Engineer: Which surface does this nanobody cover on its target, a STAS/SEC14 domain-containing protein from an unclassified Balneola?

The target sequence is: MYELEFKSHDEIEILEVVATGKLNLESAIEISSKSREKAHNLGYQLLKDLSKLELNAGILQVMEFFDPQKNEKLNIKHKYVITALFVEGSKIDYWKFWETVASNNGLVSKIFMDKEKAFKWLQNKAEEKQK

The starting binder is: DVQLVESGGGLVQPGGSLRLSCAASGRTFESLVMGWFRQAPGKEREFVVAILPGDYTYDAVSLEGRFTISRDNAKNTVYLQINSLRPEDTAVYYCASFELNYDTTSFKEEVYDYWGQGTLVTVSS

This is the structural model for those sequences.
Amino acid sequence: MYELEFKSHDEIEILEVVATGKLNLESAIEISSKSREKAHNLGYQLLKDLSKLELNAGILQVMEFFDPQKNEKLNIKHKYVITALFVEGSKIDYWKFWETVASNNGLVSKIFMDKEKAFKWLQNKAEEKQK
Amino acid sequence: DVQLVESGGGLVQPGGSLRLSCAASGRTFESLVMGWFRQAPGKEREFVVAILPGDYTYDAVSLEGRFTISRDNAKNTVYLQINSLRPEDTAVYYCASFELNYDTTSFKEEVYDYWGQGTLVTVSS
Repeated sequence: MYELEFKSHDEIEILEVVATGKLNLESAIEISSKSREKAHNLGYQLLKDLSKLELNAGILQVMEFFDPQKNEKLNIKHKYVITALFVEGSKIDYWKFWETVASNNGLVSKIFMDKEKAFKWLQNKAEEKQK
Repeated sequence: DVQLVESGGGLVQPGGSLRLSCAASGRTFESLVMGWFRQAPGKEREFVVAILPGDYTYDAVSLEGRFTISRDNAKNTVYLQINSLRPEDTAVYYCASFELNYDTTSFKEEVYDYWGQGTLVTVSS
């Protein structure tokens, strides 16, 4: 079971998502889909606070998430939505592996262990995009 | 059940390159995570890079892409290519392996079940 809390930061055009509960293949698909759709509909960038998730998944599930033969539901829409992921430091190997595989699949995302740095990164990307 | 033997260490000059080999014996080479660690004198052993089933790779960010891992399944051998060698790369390099499972979330030393004896790389001017 997982829960999502959405917080809109309208002045900086960032949608913050705080996820709690268990992360597995199914919840990872749903979190990704719901958060990207909402960010797209708002025209905002996405900050995912994943620091409170209980990892019920490992390196194998990351590979399965991005494998089109094992995850046919992964029709990633809105890949252009720039995403910062705020994560818990003791699980950094898992999340860095996620970041690498996500990038190889065309997602624009970056991992952070400091939420304020995640916000700053997104704001810098917003400035670049408005050129 | 898995035996790992490193080779290819030696003395090199700064800026040089070196390729280390790790020959594996055992029943399930292709299903193993194969990794490289190093231990400099007086320091703790540290993770360098790993290659997973399906040829996914994961490297320590601090090494700035100077270390490249590859695998030859026909020879049951993993290679570590070290480029632009620096004196701080002087260390004993260890090949290590473990079987990836659904609970694996880390590439830290504690998850590795099998270890080689190590091969010494010395970078000196």

Analyst: It covers a largely helical patch, where the target's Ile59, Leu60, Met63, Phe97 and Val101 offer a hydrophobic surface alongside the charged Asp93 and Lys96. The binder meets it mainly through CDR2 and CDR3. Numbering is sequential along each chain, with no antibody scheme. All the structures and outcomes here come from computation, and none from measurement. Each variant is compared with the incumbent, the best design so far.

Engineer: Briefly, what does D103Y do to binding?

Analyst: It improves predicted binding, and the variant becomes the incumbent. Asp103, in CDR3, has no lasting contact with the target, whereas tyrosine rests against the target's loop residues Asn56 and Ala57. The ring probably supplies a broad surface that the short carboxylate lacks. Elsewhere, the binder's Leu52, Tyr102 and Thr105 gain packing against the target's Met63, Ala57 and Tyr94, respectively.

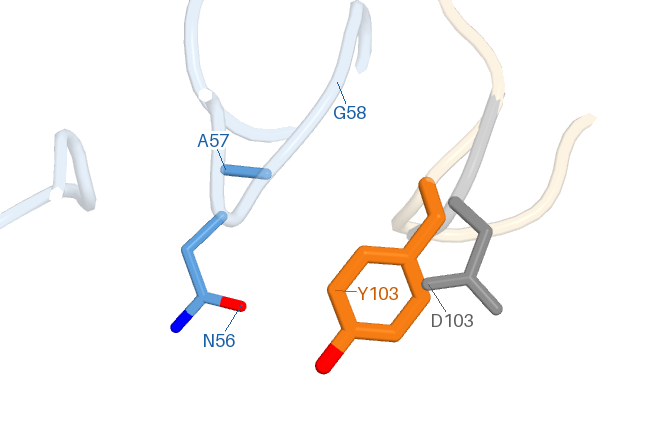
D103Y beside the target's Asn56, Ala57 and Gly58, with the old side chain gray, the new one orange and target residues blue. Each close-up shows one of several predicted models, with close polar atoms joined by dashes; some don't hold up in repeat predictions, and the text doesn't count them.

Engineer: How would you describe the impact of L100M?

Analyst: Positive, according to the prediction, so it is carried forward with D103Y. Leu100 in CDR3 lies against the target's Ile59 and Leu60. Methionine keeps both contacts and also reaches the target's Met63. Its longer, more flexible side chain may adapt better to this hydrophobic stretch of helix.

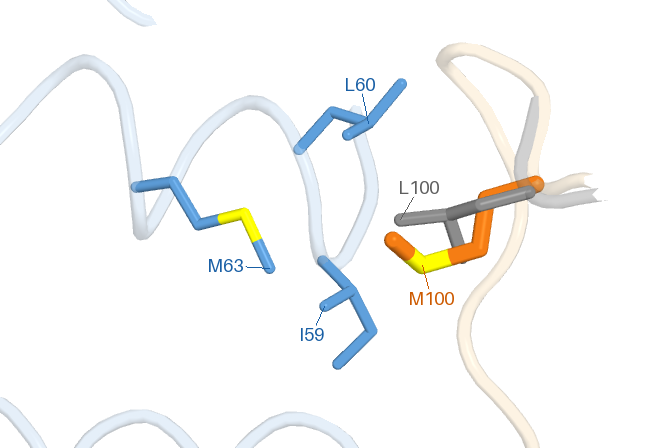
L100M with the target's Ile59, Leu60 and Met63.

Engineer: Can you tell me whether Y58F improves or worsens binding?

Analyst: It is predicted to improve it, and joins the incumbent. Tyr58 in CDR2 sits against the target's Asp93, Lys96 and Phe97 and hydrogen-bonds to Asp93. Phenylalanine gives up that bond but retains the packing, while the binder's Met100 loses touch with the target's Met63. The contacts alone don't explain the gain. Perhaps the hydroxyl's bond fails to repay the cost of taking it out of water.

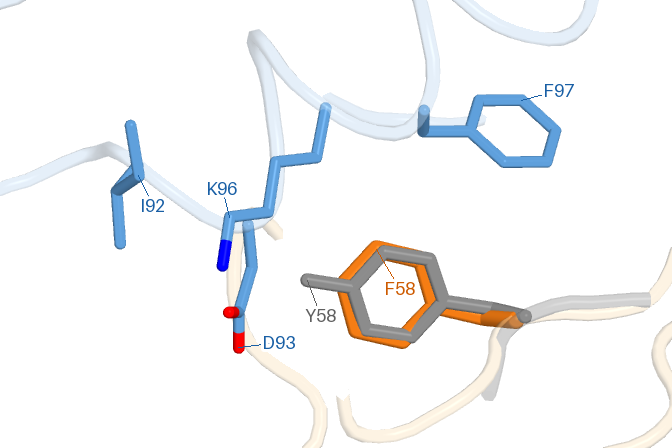
Y58F with the target's Ile92, Asp93, Lys96 and Phe97.

Engineer: Would you label T104L a gain, a loss or neutral?

Analyst: A large predicted loss, so threonine stays. Position 104 in CDR3 pairs its backbone with that of the target's Ile59, and this hydrogen bond survives with leucine. The binder's Tyr102 even gains contact with the target's Leu60, so the contacts leave the loss unexplained. Threonine, which branches close to the backbone, might help shape the loop.

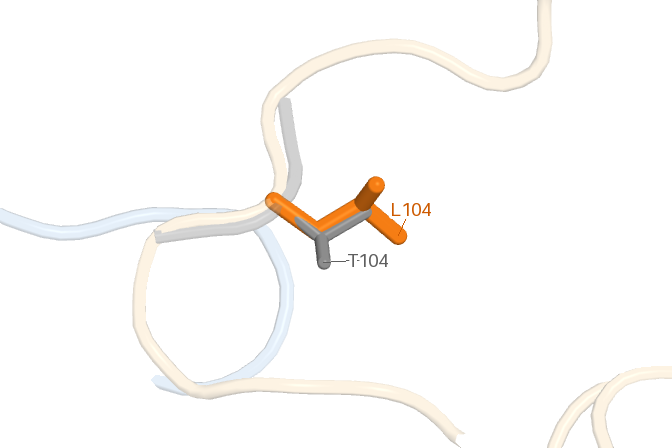
T104L, with no target residue near enough to be drawn.

Engineer: True or false: S31R would impair recognition of the target?

Analyst: False; predicted recognition stays about level, and the incumbent stands. Neither serine nor arginine at this CDR1 position makes a persistent target contact, so the added length and positive charge apparently find no partner.

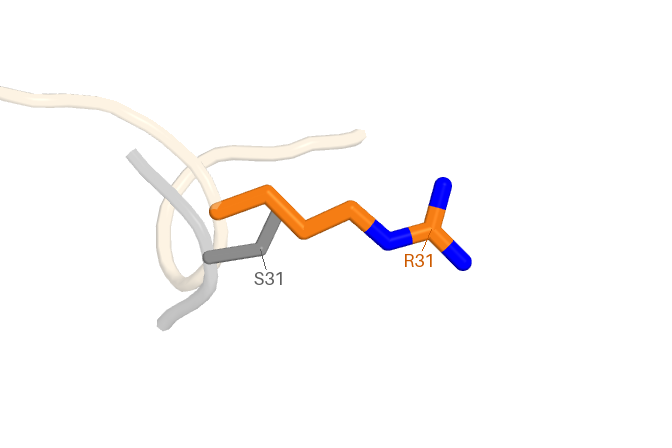
S31R, with no target residue within drawing range.

Engineer: In short, how does F107Y affect binding?

Analyst: It severely impairs predicted binding and is dropped. Phe107 in CDR3 leans on the target's Ile59 and makes a backbone hydrogen bond to its Asp93. With tyrosine, the binder cannot be placed reliably, so its new contacts are unknown. The only addition is a hydroxyl, which suggests that the ring's tip has little tolerance for extra bulk or polarity.

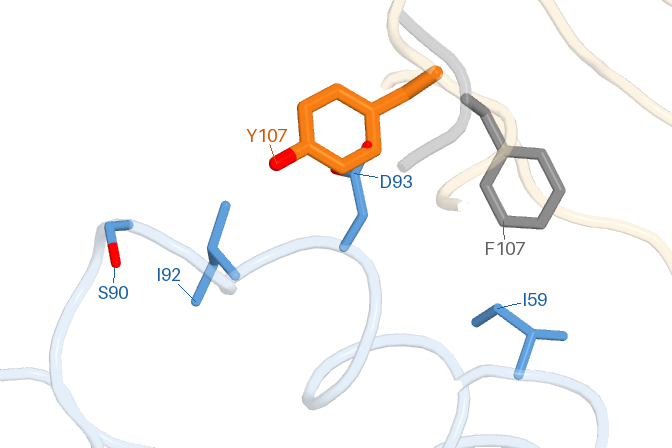
F107Y laid onto the earlier design's pose, with the target's Ile59, Ser90, Ile92 and Asp93.

Engineer: What impact would you expect from G54R?

Analyst: A negligible one on predicted binding, so glycine remains. Gly54 in CDR2 has no regular target partner. Arginine forms a salt bridge with the target's Asp67, but also comes near its positively charged Lys70. The attraction and repulsion may roughly cancel, which is why a new salt bridge has to be judged together with the surrounding charges.

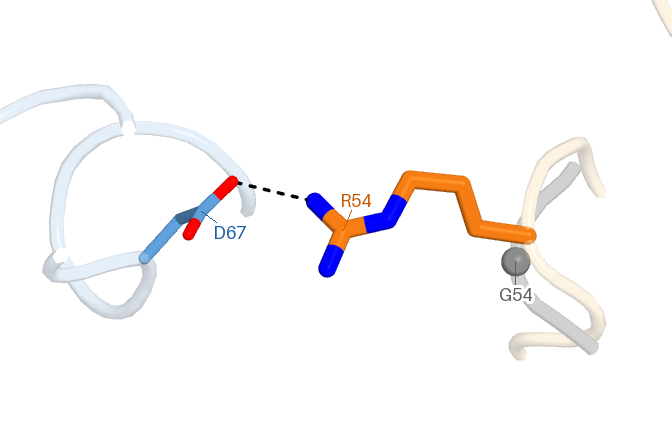
G54R with the target's Asp67.

Engineer: Does F107S improve binding or worsen it?

Analyst: It worsens computed binding greatly, and the incumbent keeps Phe107. Serine removes the ring that meets the target's Ile59, and no dependable bound arrangement emerges. A small polar side chain probably cannot replace that hydrophobic packing, even though its backbone could in principle still bond to the target's Asp93.

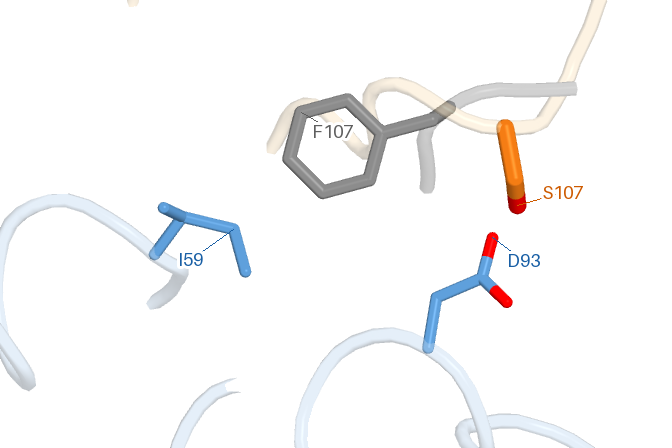
F107S laid onto the earlier design's pose, with the target's Ile59 and Asp93.

Engineer: Gain, loss or neutral for N101L?

Analyst: Loss, and a large one in the model, so asparagine is retained. This CDR3 residue only grazes the target's Leu60, both before and after the change, so the contacts offer no explanation. Asparagine often supports turns and could be helping to position its neighbours, but that is conjecture.

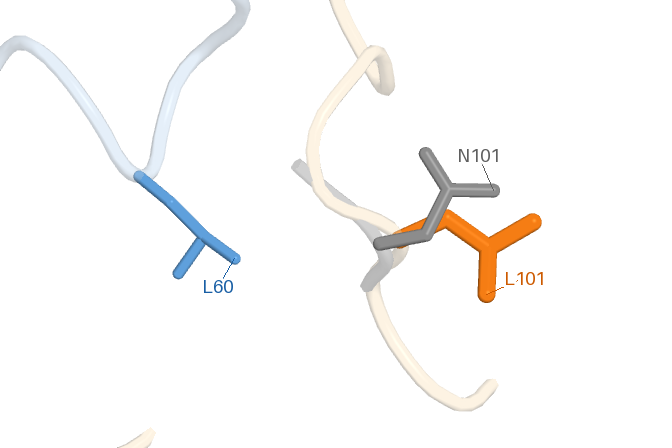
N101L with the target's Leu60.

Engineer: True or false: E30S would impair recognition?

Analyst: False; modelled recognition holds about steady, and the change is not adopted. Glu30 in CDR1 has no consistent contact with the target, and neither does serine. Its negative charge seems to matter little to this interface.

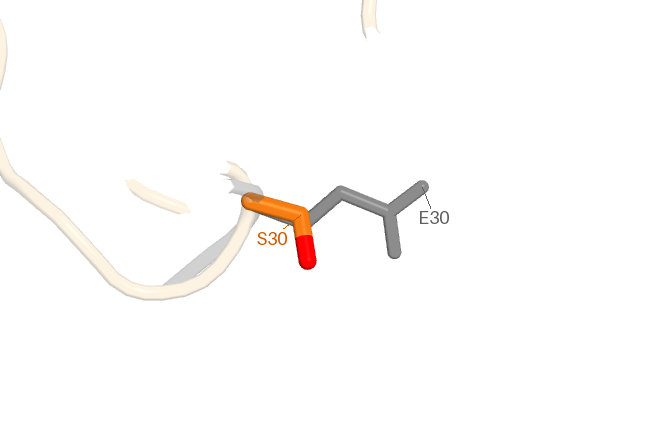
E30S, with no target residue close enough to show.

Engineer: Briefly, T105W and binding?

Analyst: It impairs predicted binding, so Thr105 stays in CDR3. Threonine touches the target's Tyr94, and their backbones share a hydrogen bond. Tryptophan preserves both interactions and adds contacts with the target's Leu55 and Lys91, so no missing contact accounts for the result. Accommodating the bulky indole may cost more than the added packing returns.

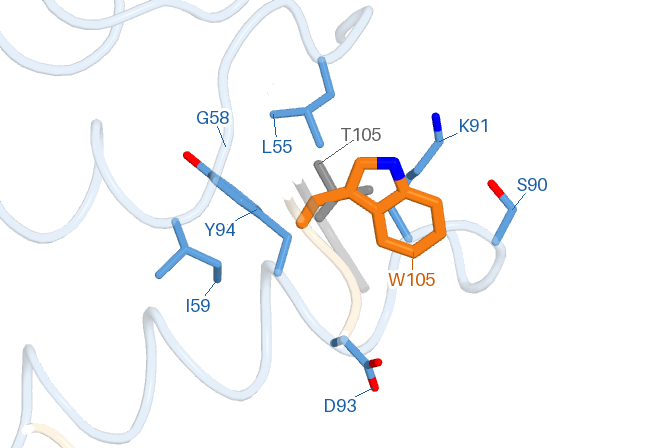
T105W among target residues including Leu55, Lys91 and Tyr94.

Engineer: How would you describe the effect of Y103R?

Analyst: Negative, by the prediction, and tyrosine keeps its place. The ring covers the target's Asn56 and Ala57, whereas arginine settles on no partner. The binder's Leu52 also loses the target's Met63, although its Tyr102 picks up the target's Leu60. With both aspartate and arginine trailing tyrosine, this site appears to favor ring packing over a charge of either sign.

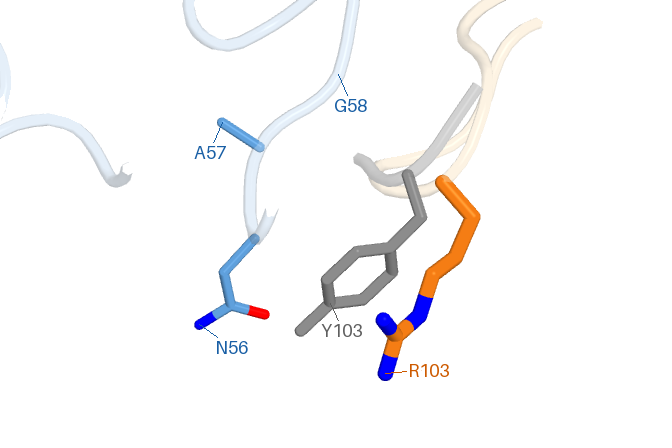
Y103R with the target's Asn56, Ala57 and Gly58.

Engineer: Can you tell me whether F58R helps or hurts binding?

Analyst: It hurts predicted binding badly, so Phe58 remains. Phenylalanine lies against the target's Asp93, Lys96 and Phe97. Arginine forms a salt bridge with Asp93 and still touches Lys96, but loses Phe97. Both tyrosine and arginine offer Asp93 a polar partner and both trail phenylalanine, which suggests that nonpolar aromatic packing counts for more here.

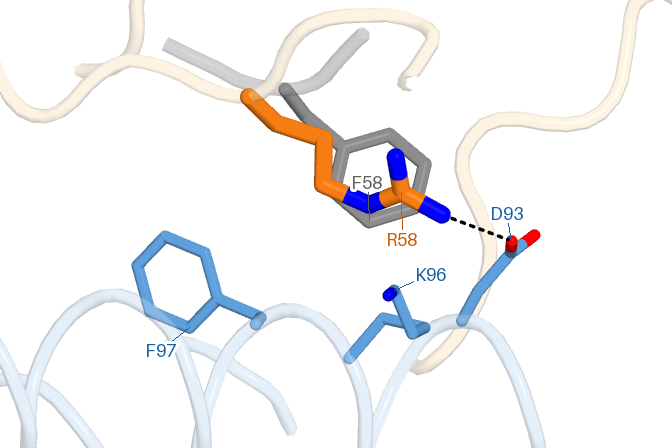
F58R with the target's Asp93, Lys96 and Phe97.

Engineer: Which label fits L52N: gain, loss or neutral?

Analyst: A heavy computed loss, leaving the incumbent unchanged. Leu52 in CDR2 spans the target's Met63 and Phe97, while the asparagine variant has no trustworthy placement. The two side chains are similar in size, so the likely problem is putting a polar amide against a hydrophobic surface.

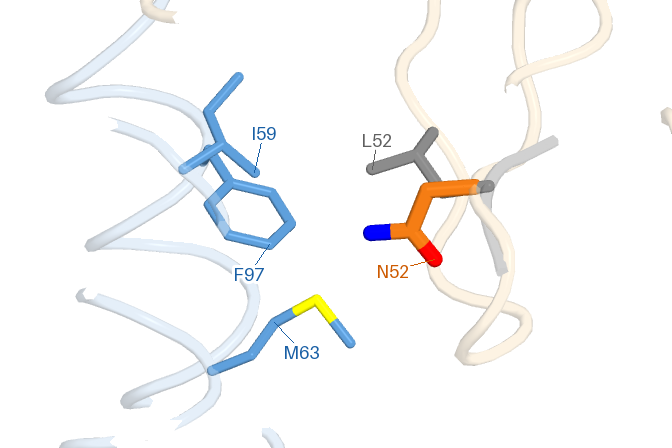
L52N with the target's Ile59, Met63 and Phe97.

Engineer: True or false: S106Y would impair recognition?

Analyst: True; recognition is predicted to suffer greatly, so serine stays. Ser106 in CDR3 hydrogen-bonds to the target's Asp93 in the starting design, but only brushes it in the incumbent. With tyrosine, the binding geometry is uncertain. The large ring may simply have no room, since a position can contribute little contact and still be tightly confined.

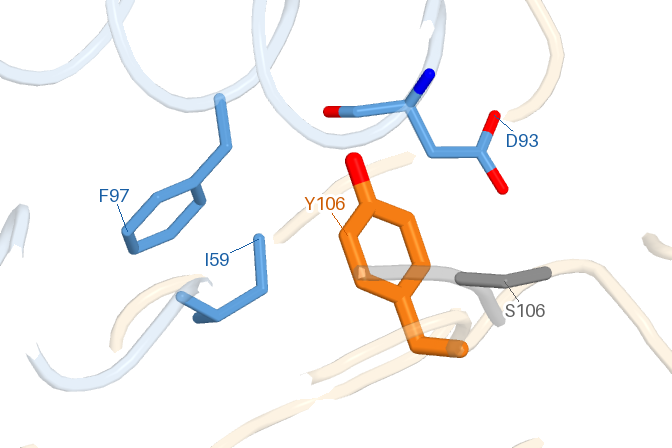
S106Y laid onto the earlier design's pose, with the target's Ile59, Asp93 and Phe97.

Engineer: What is the likely impact of Y56Q?

Analyst: Negative for modelled binding, and the change is set aside. Tyr56 in CDR2 spreads across the target's Met63, Phe97 and Val101. Glutamine holds only Phe97, and the binder's Leu52 also parts from Met63. A narrower, polar side chain presumably covers this hydrophobic patch less well than a ring.

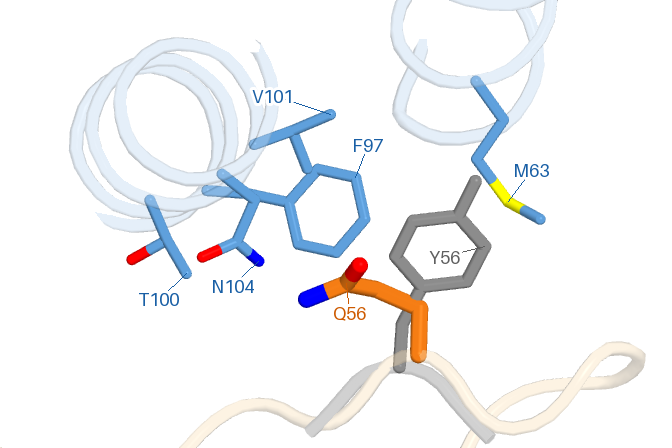
Y56Q among target residues including Met63, Phe97 and Val101.

Engineer: Can you tell me whether F107L improves or worsens binding?

Analyst: It worsens predicted binding sharply, so Phe107 is kept. Leucine maintains the contact with the target's Ile59 and the backbone bond to its Asp93. Elsewhere, the binder's Thr105 gains the target's Leu55, while its Leu52 loses the target's Met63. Those shifts hardly explain so large a drop. Since tyrosine and serine also fare poorly, the site probably depends on phenylalanine's particular shape as well as its hydrophobicity.

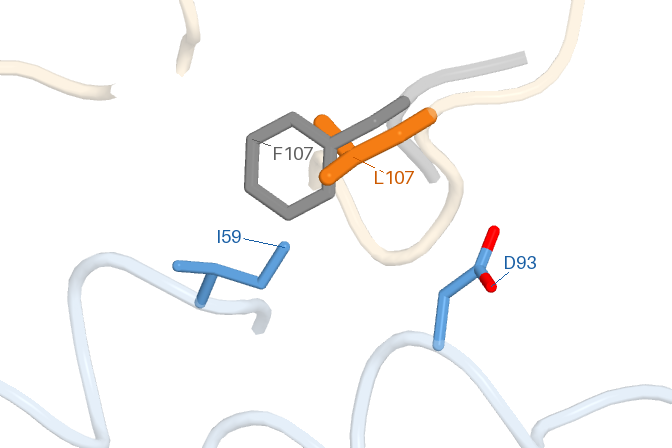
F107L with the target's Ile59 and Asp93.

Engineer: Which design comes out best overall?

Analyst: D103Y/L100M/Y58F, which is predicted to bind far better than the starting design and has a confidently modelled interface.

Its sequence is: DVQLVESGGGLVQPGGSLRLSCAASGRTFESLVMGWFRQAPGKEREFVVAILPGDYTFDAVSLEGRFTISRDNAKNTVYLQINSLRPEDTAVYYCASFEMNYYTTSFKEEVYDYWGQGTLVTVSS

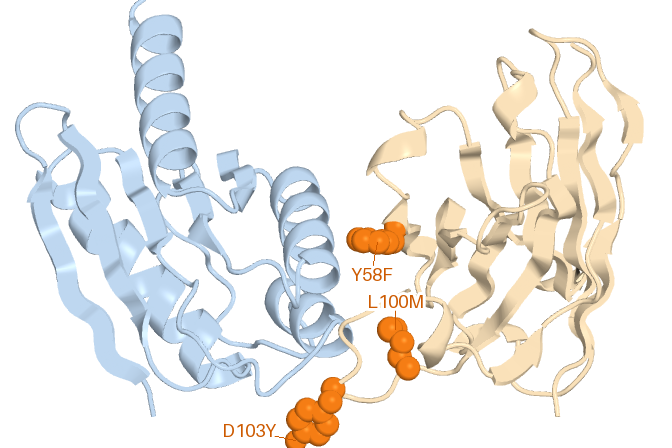
The whole final complex, with the target pale blue, the binder pale orange and the side chains of D103Y/L100M/Y58F as orange spheres.

Engineer: What does this target want from a binder?

Analyst: The predictions favor hydrophobic side chains fitted to its helical patch. In CDR2, that means an aliphatic Leu52 and an aromatic Tyr56 over the target's Met63 and Phe97, with the binder's Phe58 adding a ring free of any hydroxyl. In CDR3, they favor a flexible Met100 on the target's Ile59 and Leu60, an aromatic Tyr103 on its Asn56 and Ala57, and phenylalanine at 107 against its Ile59.

Backbone hydrogen bonds complete the modelled interface, joining the binder's Tyr102, Thr104 and Thr105 to the target's Gly58, Ile59 and Tyr94, respectively. Tyr102 also bonds to the target's Glu64, though no variant tests that position.

The predictions argue against replacing the binder's small polar Asn101, Thr104, Thr105 and Ser106 with bulky hydrophobic residues, and against trading its packing side chains for amides or charges. Altering charge at binder positions 30, 31 or 54 makes little computed difference. What the predictions favor is close nonpolar packing, with the compact residues of CDR3 left in place.